# Tuning a minibinder against a HotDog ACOT-type domain

The most distinctive residue at this site is a phenylalanine on a target loop, which offers its aromatic ring to the binder's first helix. Elsewhere the site has a largely nonpolar stretch of strands, a pair of glycines at the start of a helix, and a highly charged C-terminal end. The target is a HotDog ACOT-type domain-containing protein, and the binder is a 66-residue minibinder with three helices.

Target sequence: MRKKRVSESRVKLTEIVFPEDTNPYGSLFGGRLVSLMDKAAFLCATRHARKNCVTASMDRLDFLAPIGEGYIVEIEAHINYVSHSSMEIELNVSAEDTLTGKQVEACHAYFTLVALDSAGKPSPVPQLELQGEKEYNRFQAGKNRHQERLKKRVR

Starting binder sequence: DFKDTAEIFREFQKKYGENGIIQLSPIESIEKMLDMIESSSLGKTKDGKETIAILKRMLEFNLANQ

All structures and binding effects here come from computed models of the complex, with nothing measured. Each variant is built on the best design so far, which I call the parent sequence, and is compared with it.

## The nonpolar patches and the loop after helix 1

The thing to know about F61I is that it is predicted to weaken the interaction with the target severely. Binder F61 sits on helix 3 and lies against target V54, A56, V114 and L116, whereas isoleucine reaches only V54. Isoleucine is also hydrophobic, but it is shorter and branches next to the backbone, so the likely problem is that it cannot span the patch as a flat ring does. The parent sequence keeps F61.

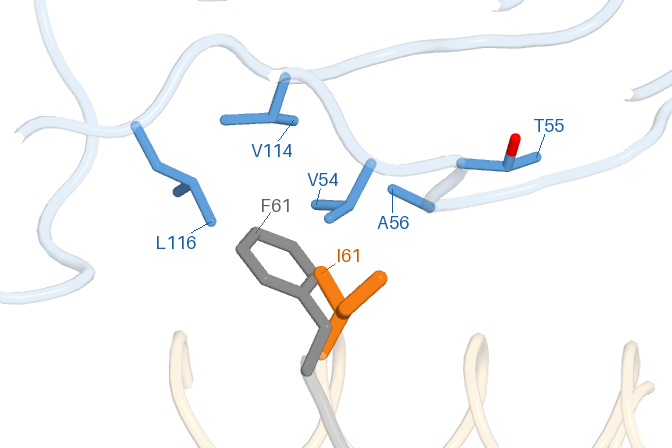
Binder F61I beside target V54, T55, A56, V114 and L116, with the old side chain gray, the new one orange and target residues blue. Each close-up shows one of several predicted models, with close polar atoms joined by dashes; the description keeps to bonds found in a majority of the models.

My guess from the models is that F9L+F61Y weakens binding. On helix 1, binder F9 touches target V34, L61 and F63, and leucine retains only F63. Tyrosine at binder position 61 covers the same residues as phenylalanine did. Elsewhere, binder D47 gains a hydrogen bond to the target R32 backbone, while binder K46 loses its bond to the target E20 backbone and binder E50 leaves target G31.

The thinner packing at position 9 is a plausible cause, but a cost from the tyrosine hydroxyl cannot be separated from it. Neither mutation is kept.

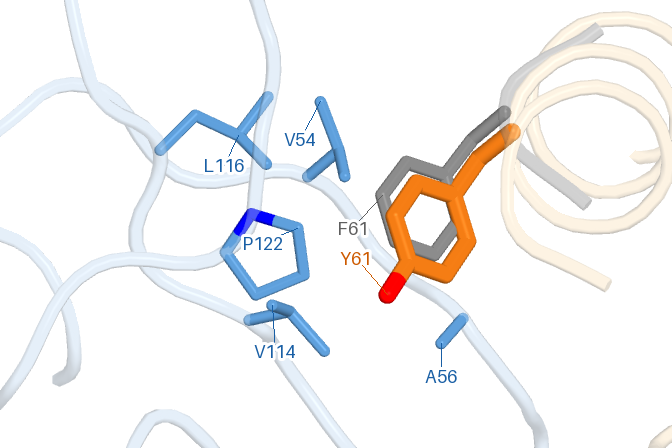
Binder F61Y with target V54, A56, V114, L116 and P122.

For I22V, relative to the parent sequence, predicted binding is essentially unchanged. Binder I22, in the loop after helix 1, only grazes target D59 and K152. With valine there, the residue's backbone forms a hydrogen bond to K152. That bond does not use the side chain and brings no clear benefit, so I22 stays.

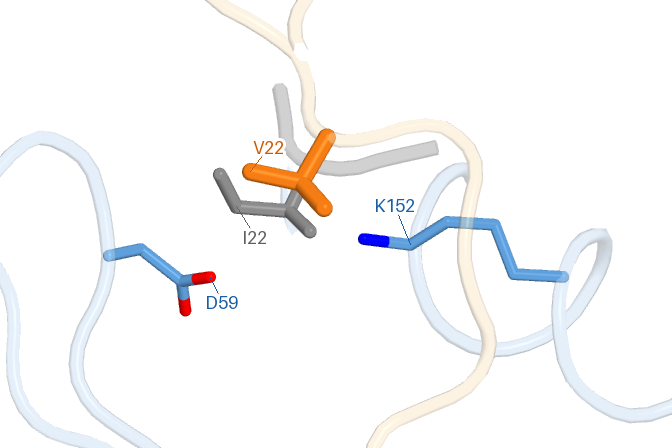
Binder I22V with target D59 and K152.

What happens to predicted binding with F9M+F61V is that it drops sharply. The model cannot place this binder reliably, so there are no new contacts to read. The variant removes both the ring that meets target V34, L61 and F63 and the ring that covers the patch around target V54. Valine probably shares isoleucine's lack of reach, though the blame cannot be divided between the mutations. Both are discarded.

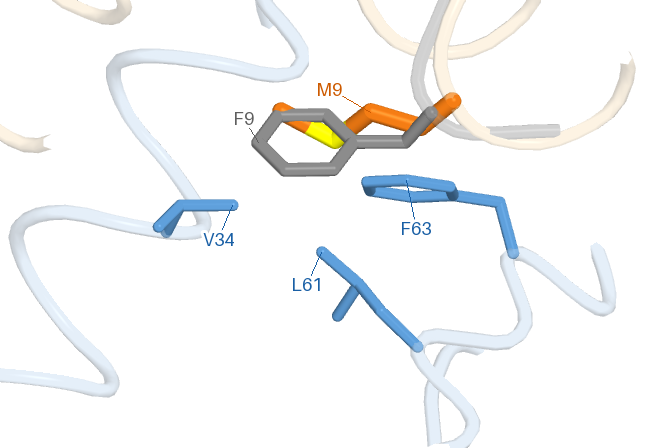
Binder F9M with target V34, L61 and F63.

In the F61E variant, modelled recognition of the target is poorer. Glutamate keeps target V54 but gives up A56, V114 and L116, and it brings a charge to a nonpolar surface. Other parts of helix 3 also let go: binder K46 loses its salt bridge to target D21, and binder E50 and I54 lose their packing with target G31 and V34, respectively.

On helix 1, however, binder T5 gains a hydrogen bond to the target backbone at G30, and binder Q13 does so at R60 and L61. These gains may be why glutamate costs less than isoleucine. F61 stays in place.

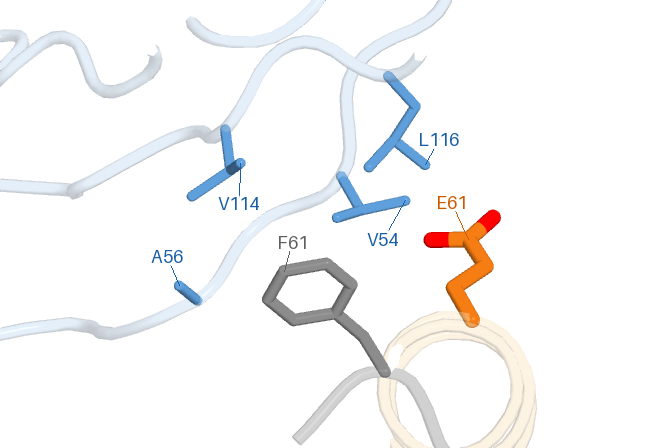
Binder F61E with target V54, A56, V114 and L116.

## Around the target's glycine pair

The model output for K3T is improved binding to the target. Binder K3, in the N-terminal loop, rests against target Y25, while the smaller threonine only skims Y25 and F29. The gains appear next door, where binder D4 now packs against target F29 and hydrogen bonds to the G30 backbone. My inference is that removing the long lysine lets D4 settle closer, outweighing the lost contacts of binder K46 with target E20 and of binder E50 with target G31. K3T joins the parent sequence.

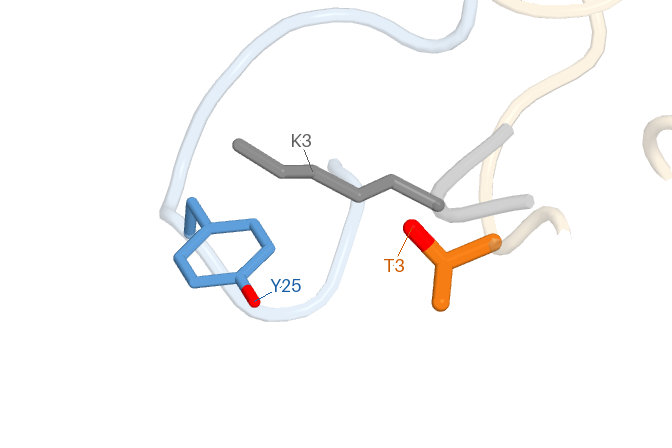
Binder K3T with target Y25.

The thing to know about M33K+T51S is that it leaves the predicted interaction about where it is. Binder M33 on helix 2 has no consistent contact with the target, and lysine there just brushes target M58. On helix 3, threonine and serine at position 51 both make only a glancing contact with target G31. Binder F9 loses its contact with target V34, with no clear net cost. Both mutated positions look peripheral, and neither mutation is carried forward.

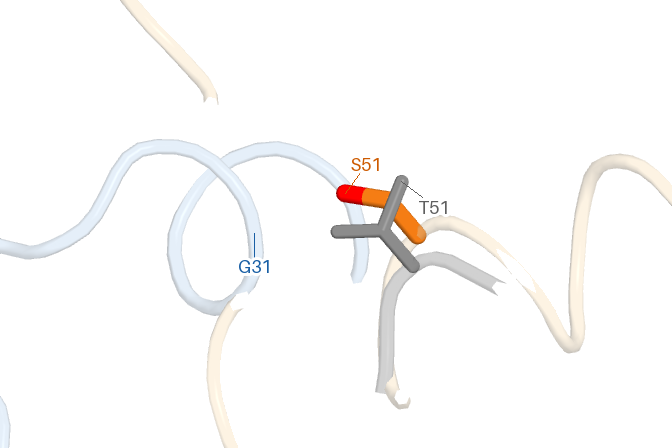
Binder T51S with target G31.

## Helix 1 and its neighbours on the target

Going by the prediction, my guess is that A6F weakens binding. Binder A6 on helix 1 sits against target F63, and phenylalanine does too, so the contacts do not explain the loss. One possibility is that alanine already fills the available space, leaving a ring to add crowding without finding new partners. A6 is retained.

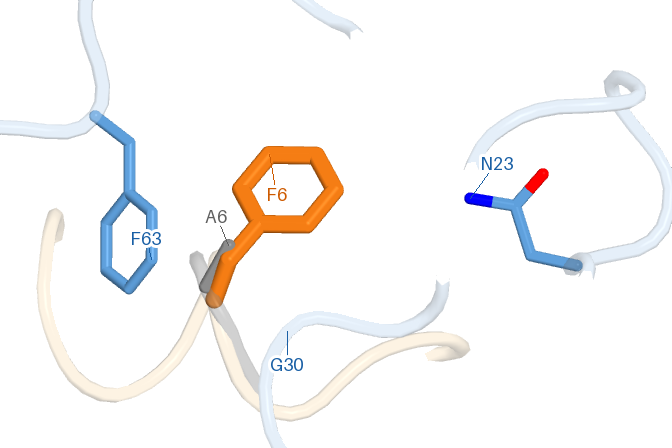
Binder A6F with target N23, G30 and F63.

For A6E+N62P, predicted binding deteriorates badly relative to the parent sequence. No trustworthy bound arrangement emerges, so I can only reason from the old contacts. Glutamate puts bulk and charge where binder A6 meets target F63. Proline removes the side chain that lets binder N62 hydrogen bond to the target A56 backbone, and, lacking an amide hydrogen, it may also distort helix 3. Either could be responsible, and both are dropped.

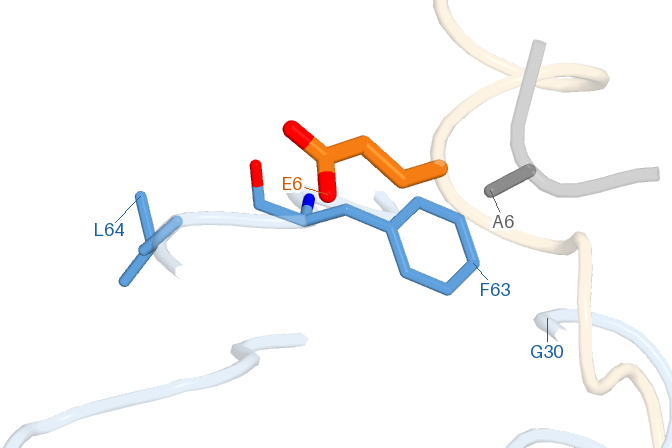
Binder A6E, with the variant laid onto the parent's pose, near target G30, F63 and L64.

What happens to computed binding with A6W+S25W is that it goes down steeply. In the parent sequence, binder A6 contacts target F63, and binder S25, in the loop before helix 2, lightly touches target K152. The variant has no dependable placement on the target. Tryptophan at position 6 would fit the crowding explanation, but the tryptophan at position 25 may contribute as well. The parent sequence is unchanged.

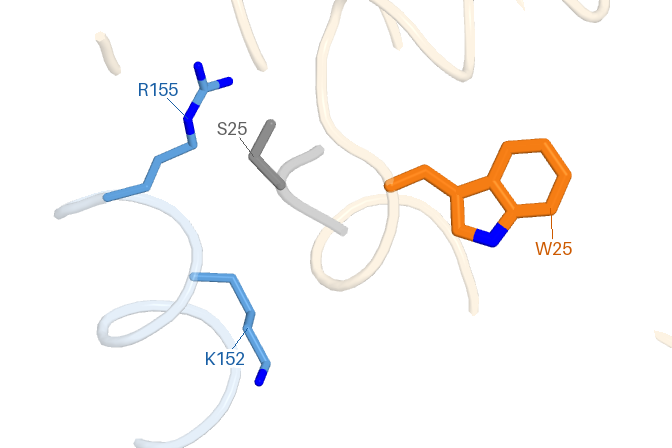
Binder S25W, with the variant laid onto the parent's pose, near target K152 and R155.

## The charged C-terminal end and the glycine pair

In the T5V+I21K variant, predicted recognition of the target is better. Binder T5 on helix 1 hydrogen bonds to the target G31 backbone, and the similarly shaped valine instead packs against G30 and G31. Glycines have no side chain in the way, so a small nonpolar group can approach closely. In the binder loop, I21 has no persistent contact in the parent sequence, whereas lysine forms a salt bridge with target E148.

Hydrogen bonds also appear from the backbones of binder I22 and N65 to target K152 and R153, respectively, and between binder D47 and the target R32 backbone. In exchange, binder F9 leaves target V34, and binder E50 loses its packing and salt bridge with target R32. Both mutations make chemical sense, but neither is tested alone, so the credit belongs to the pair. Both join K3T in the parent sequence.

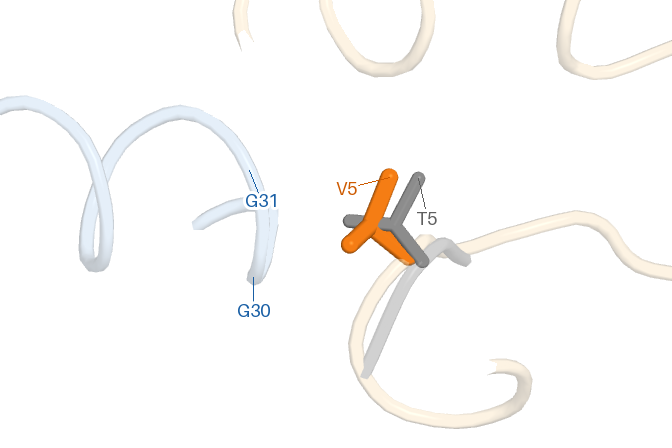
Binder T5V with target G30 and G31.

The model output for Q23Y is essentially unaltered binding. Binder Q23, in the same loop, holds no lasting contact in the current parent sequence, and tyrosine merely grazes target K152. The ring apparently finds little surface to bury itself against, and it is not adopted.

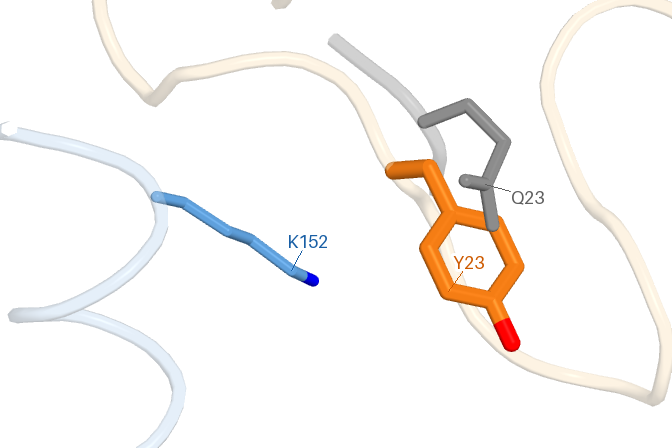
Binder Q23Y with target K152.

The thing to know about I22E is that it has little effect on the modelled interaction. The hydrogen bond from this binder residue's backbone to target K152 disappears, and glutamate finds no regular partner. Meanwhile, binder E18 gains a salt bridge with target R60, and binder F9 regains target V34. These changes may offset each other, and together with I22V they suggest a tolerant position. I22 stays.

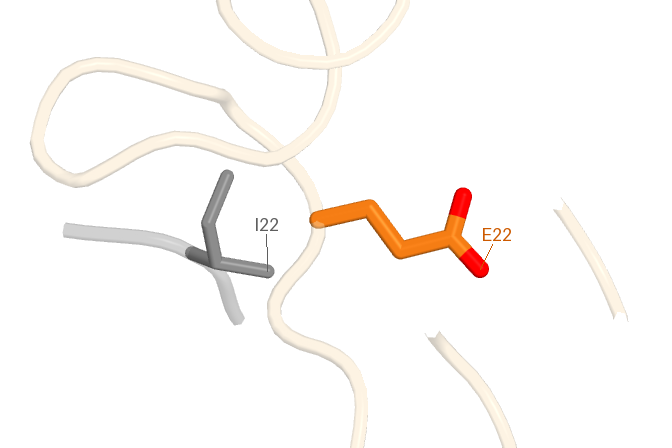
Binder I22E, with the old binder laid onto the new pose and no target residue near enough to draw.

My guess, based on the computed result, is that D47S weakens binding. Binder D47 on helix 3 lies against target F29 and hydrogen bonds to the backbone of G31 and R32. Serine keeps the F29 and G31 contacts but loses R32, and a new bond from binder R10 to the target F63 backbone does not make up the difference.

Target G31 and R32 lie at the start of a helix, where exposed backbone NH groups typically welcome a negative charge. Aspartate probably suits that setting better than the shorter, neutral serine, and D47 is retained.

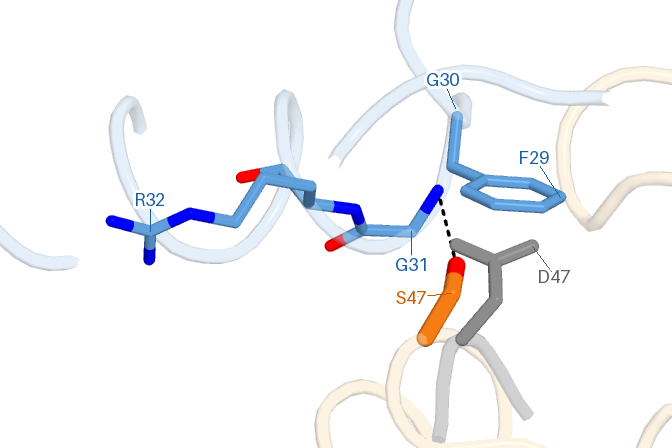
Binder D47S with target F29, G30, G31 and R32.

For S25D, predicted binding holds at about the level of the parent sequence. Binder S25 only brushes target K152 and R155, while aspartate packs against K152 and forms a salt bridge with R155. Binder F9 also regains target V34, but binder K21 ends up near the like-charged target R60. That repulsion may cancel the gains, or the new salt bridge may be worth little in competition with water. The mutation is not kept.

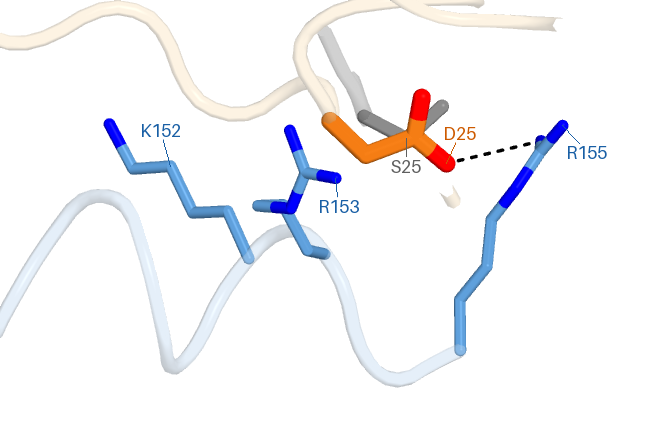
Binder S25D with target K152, R153 and R155.

What happens to modelled binding with T51A is that it stays put. Alanine, like threonine and serine at this helix 3 position, scarcely reaches target G31. Target R32 swaps partners: its backbone bond to binder D47 is lost, while binder E50 gains a backbone bond, packing and a salt bridge with it. The exchange appears roughly even, and T51 remains.

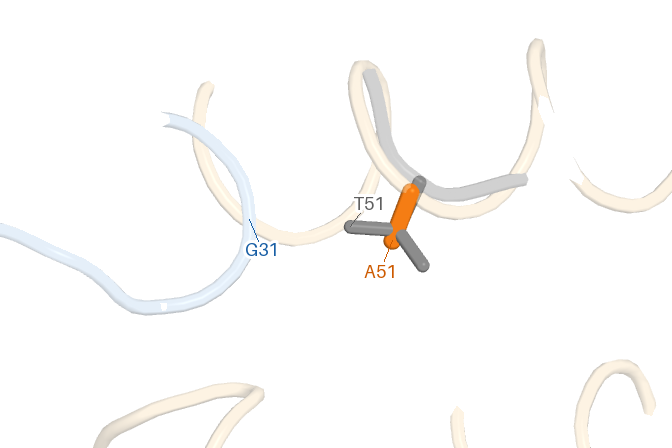
Binder T51A with target G31.

In the P26D+K56R variant, predicted recognition of the target is far poorer. Binder P26 on helix 2 rests against target K152 and R153, while binder K56 on helix 3 has no stable target contact. The model finds no convincing way to dock the variant. Aspartate might seem a natural match for these basic residues, but it gives up proline's compact ring and rigid backbone. I suspect that loss more than the conservative K56R, although the pair does not isolate it. Neither is carried forward.

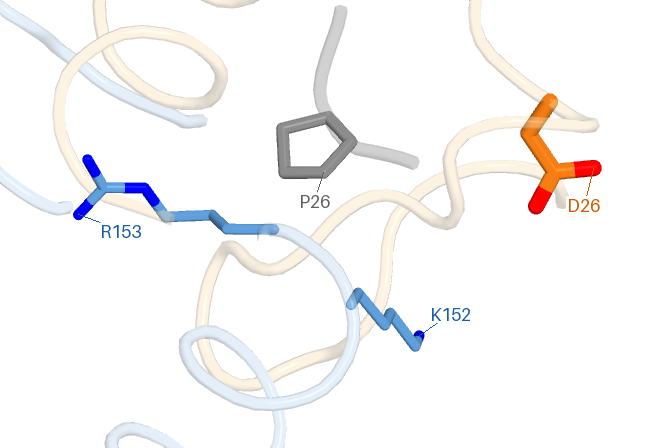
Binder P26D, with the variant laid onto the parent's pose, near target K152 and R153.

## The whole interface

The best design overall is K3T+T5V+I21K, which is predicted to bind far better than the starting binder.

Final binder sequence: DFTDVAEIFREFQKKYGENGKIQLSPIESIEKMLDMIESSSLGKTKDGKETIAILKRMLEFNLANQ

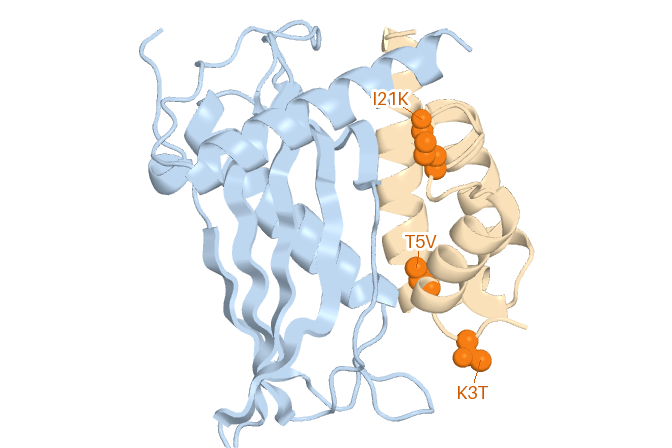
The final complex, with the target pale blue, the binder pale orange and the side chains of K3T, T5V and I21K as orange spheres.

So what does this target want? The predictions favor phenylalanine at binder position 61, spanning target V54, A56, V114 and L116, and aspartate at position 47, meeting the backbone of target G31 and R32. They also favor a small residue, alanine, at position 6 against target F63. Single mutations support each of these preferences.

The predicted gains come with threonine at binder position 3, which seems to help D4 engage, and with the combination of a compact nonpolar valine at 5 over the glycines and a lysine at 21 facing target E148. I would also keep the binder's F9 ring, P26 packing and N62 hydrogen bond, although that evidence comes only from paired mutations.

Binder positions 22, 23, 33 and 51 tolerate the replacements tried, as position 25 tolerates aspartate, with no clear predicted benefit. The changes the predictions argue against are a smaller or charged side chain at 61, added bulk at 6, and loss of the carboxylate at 47.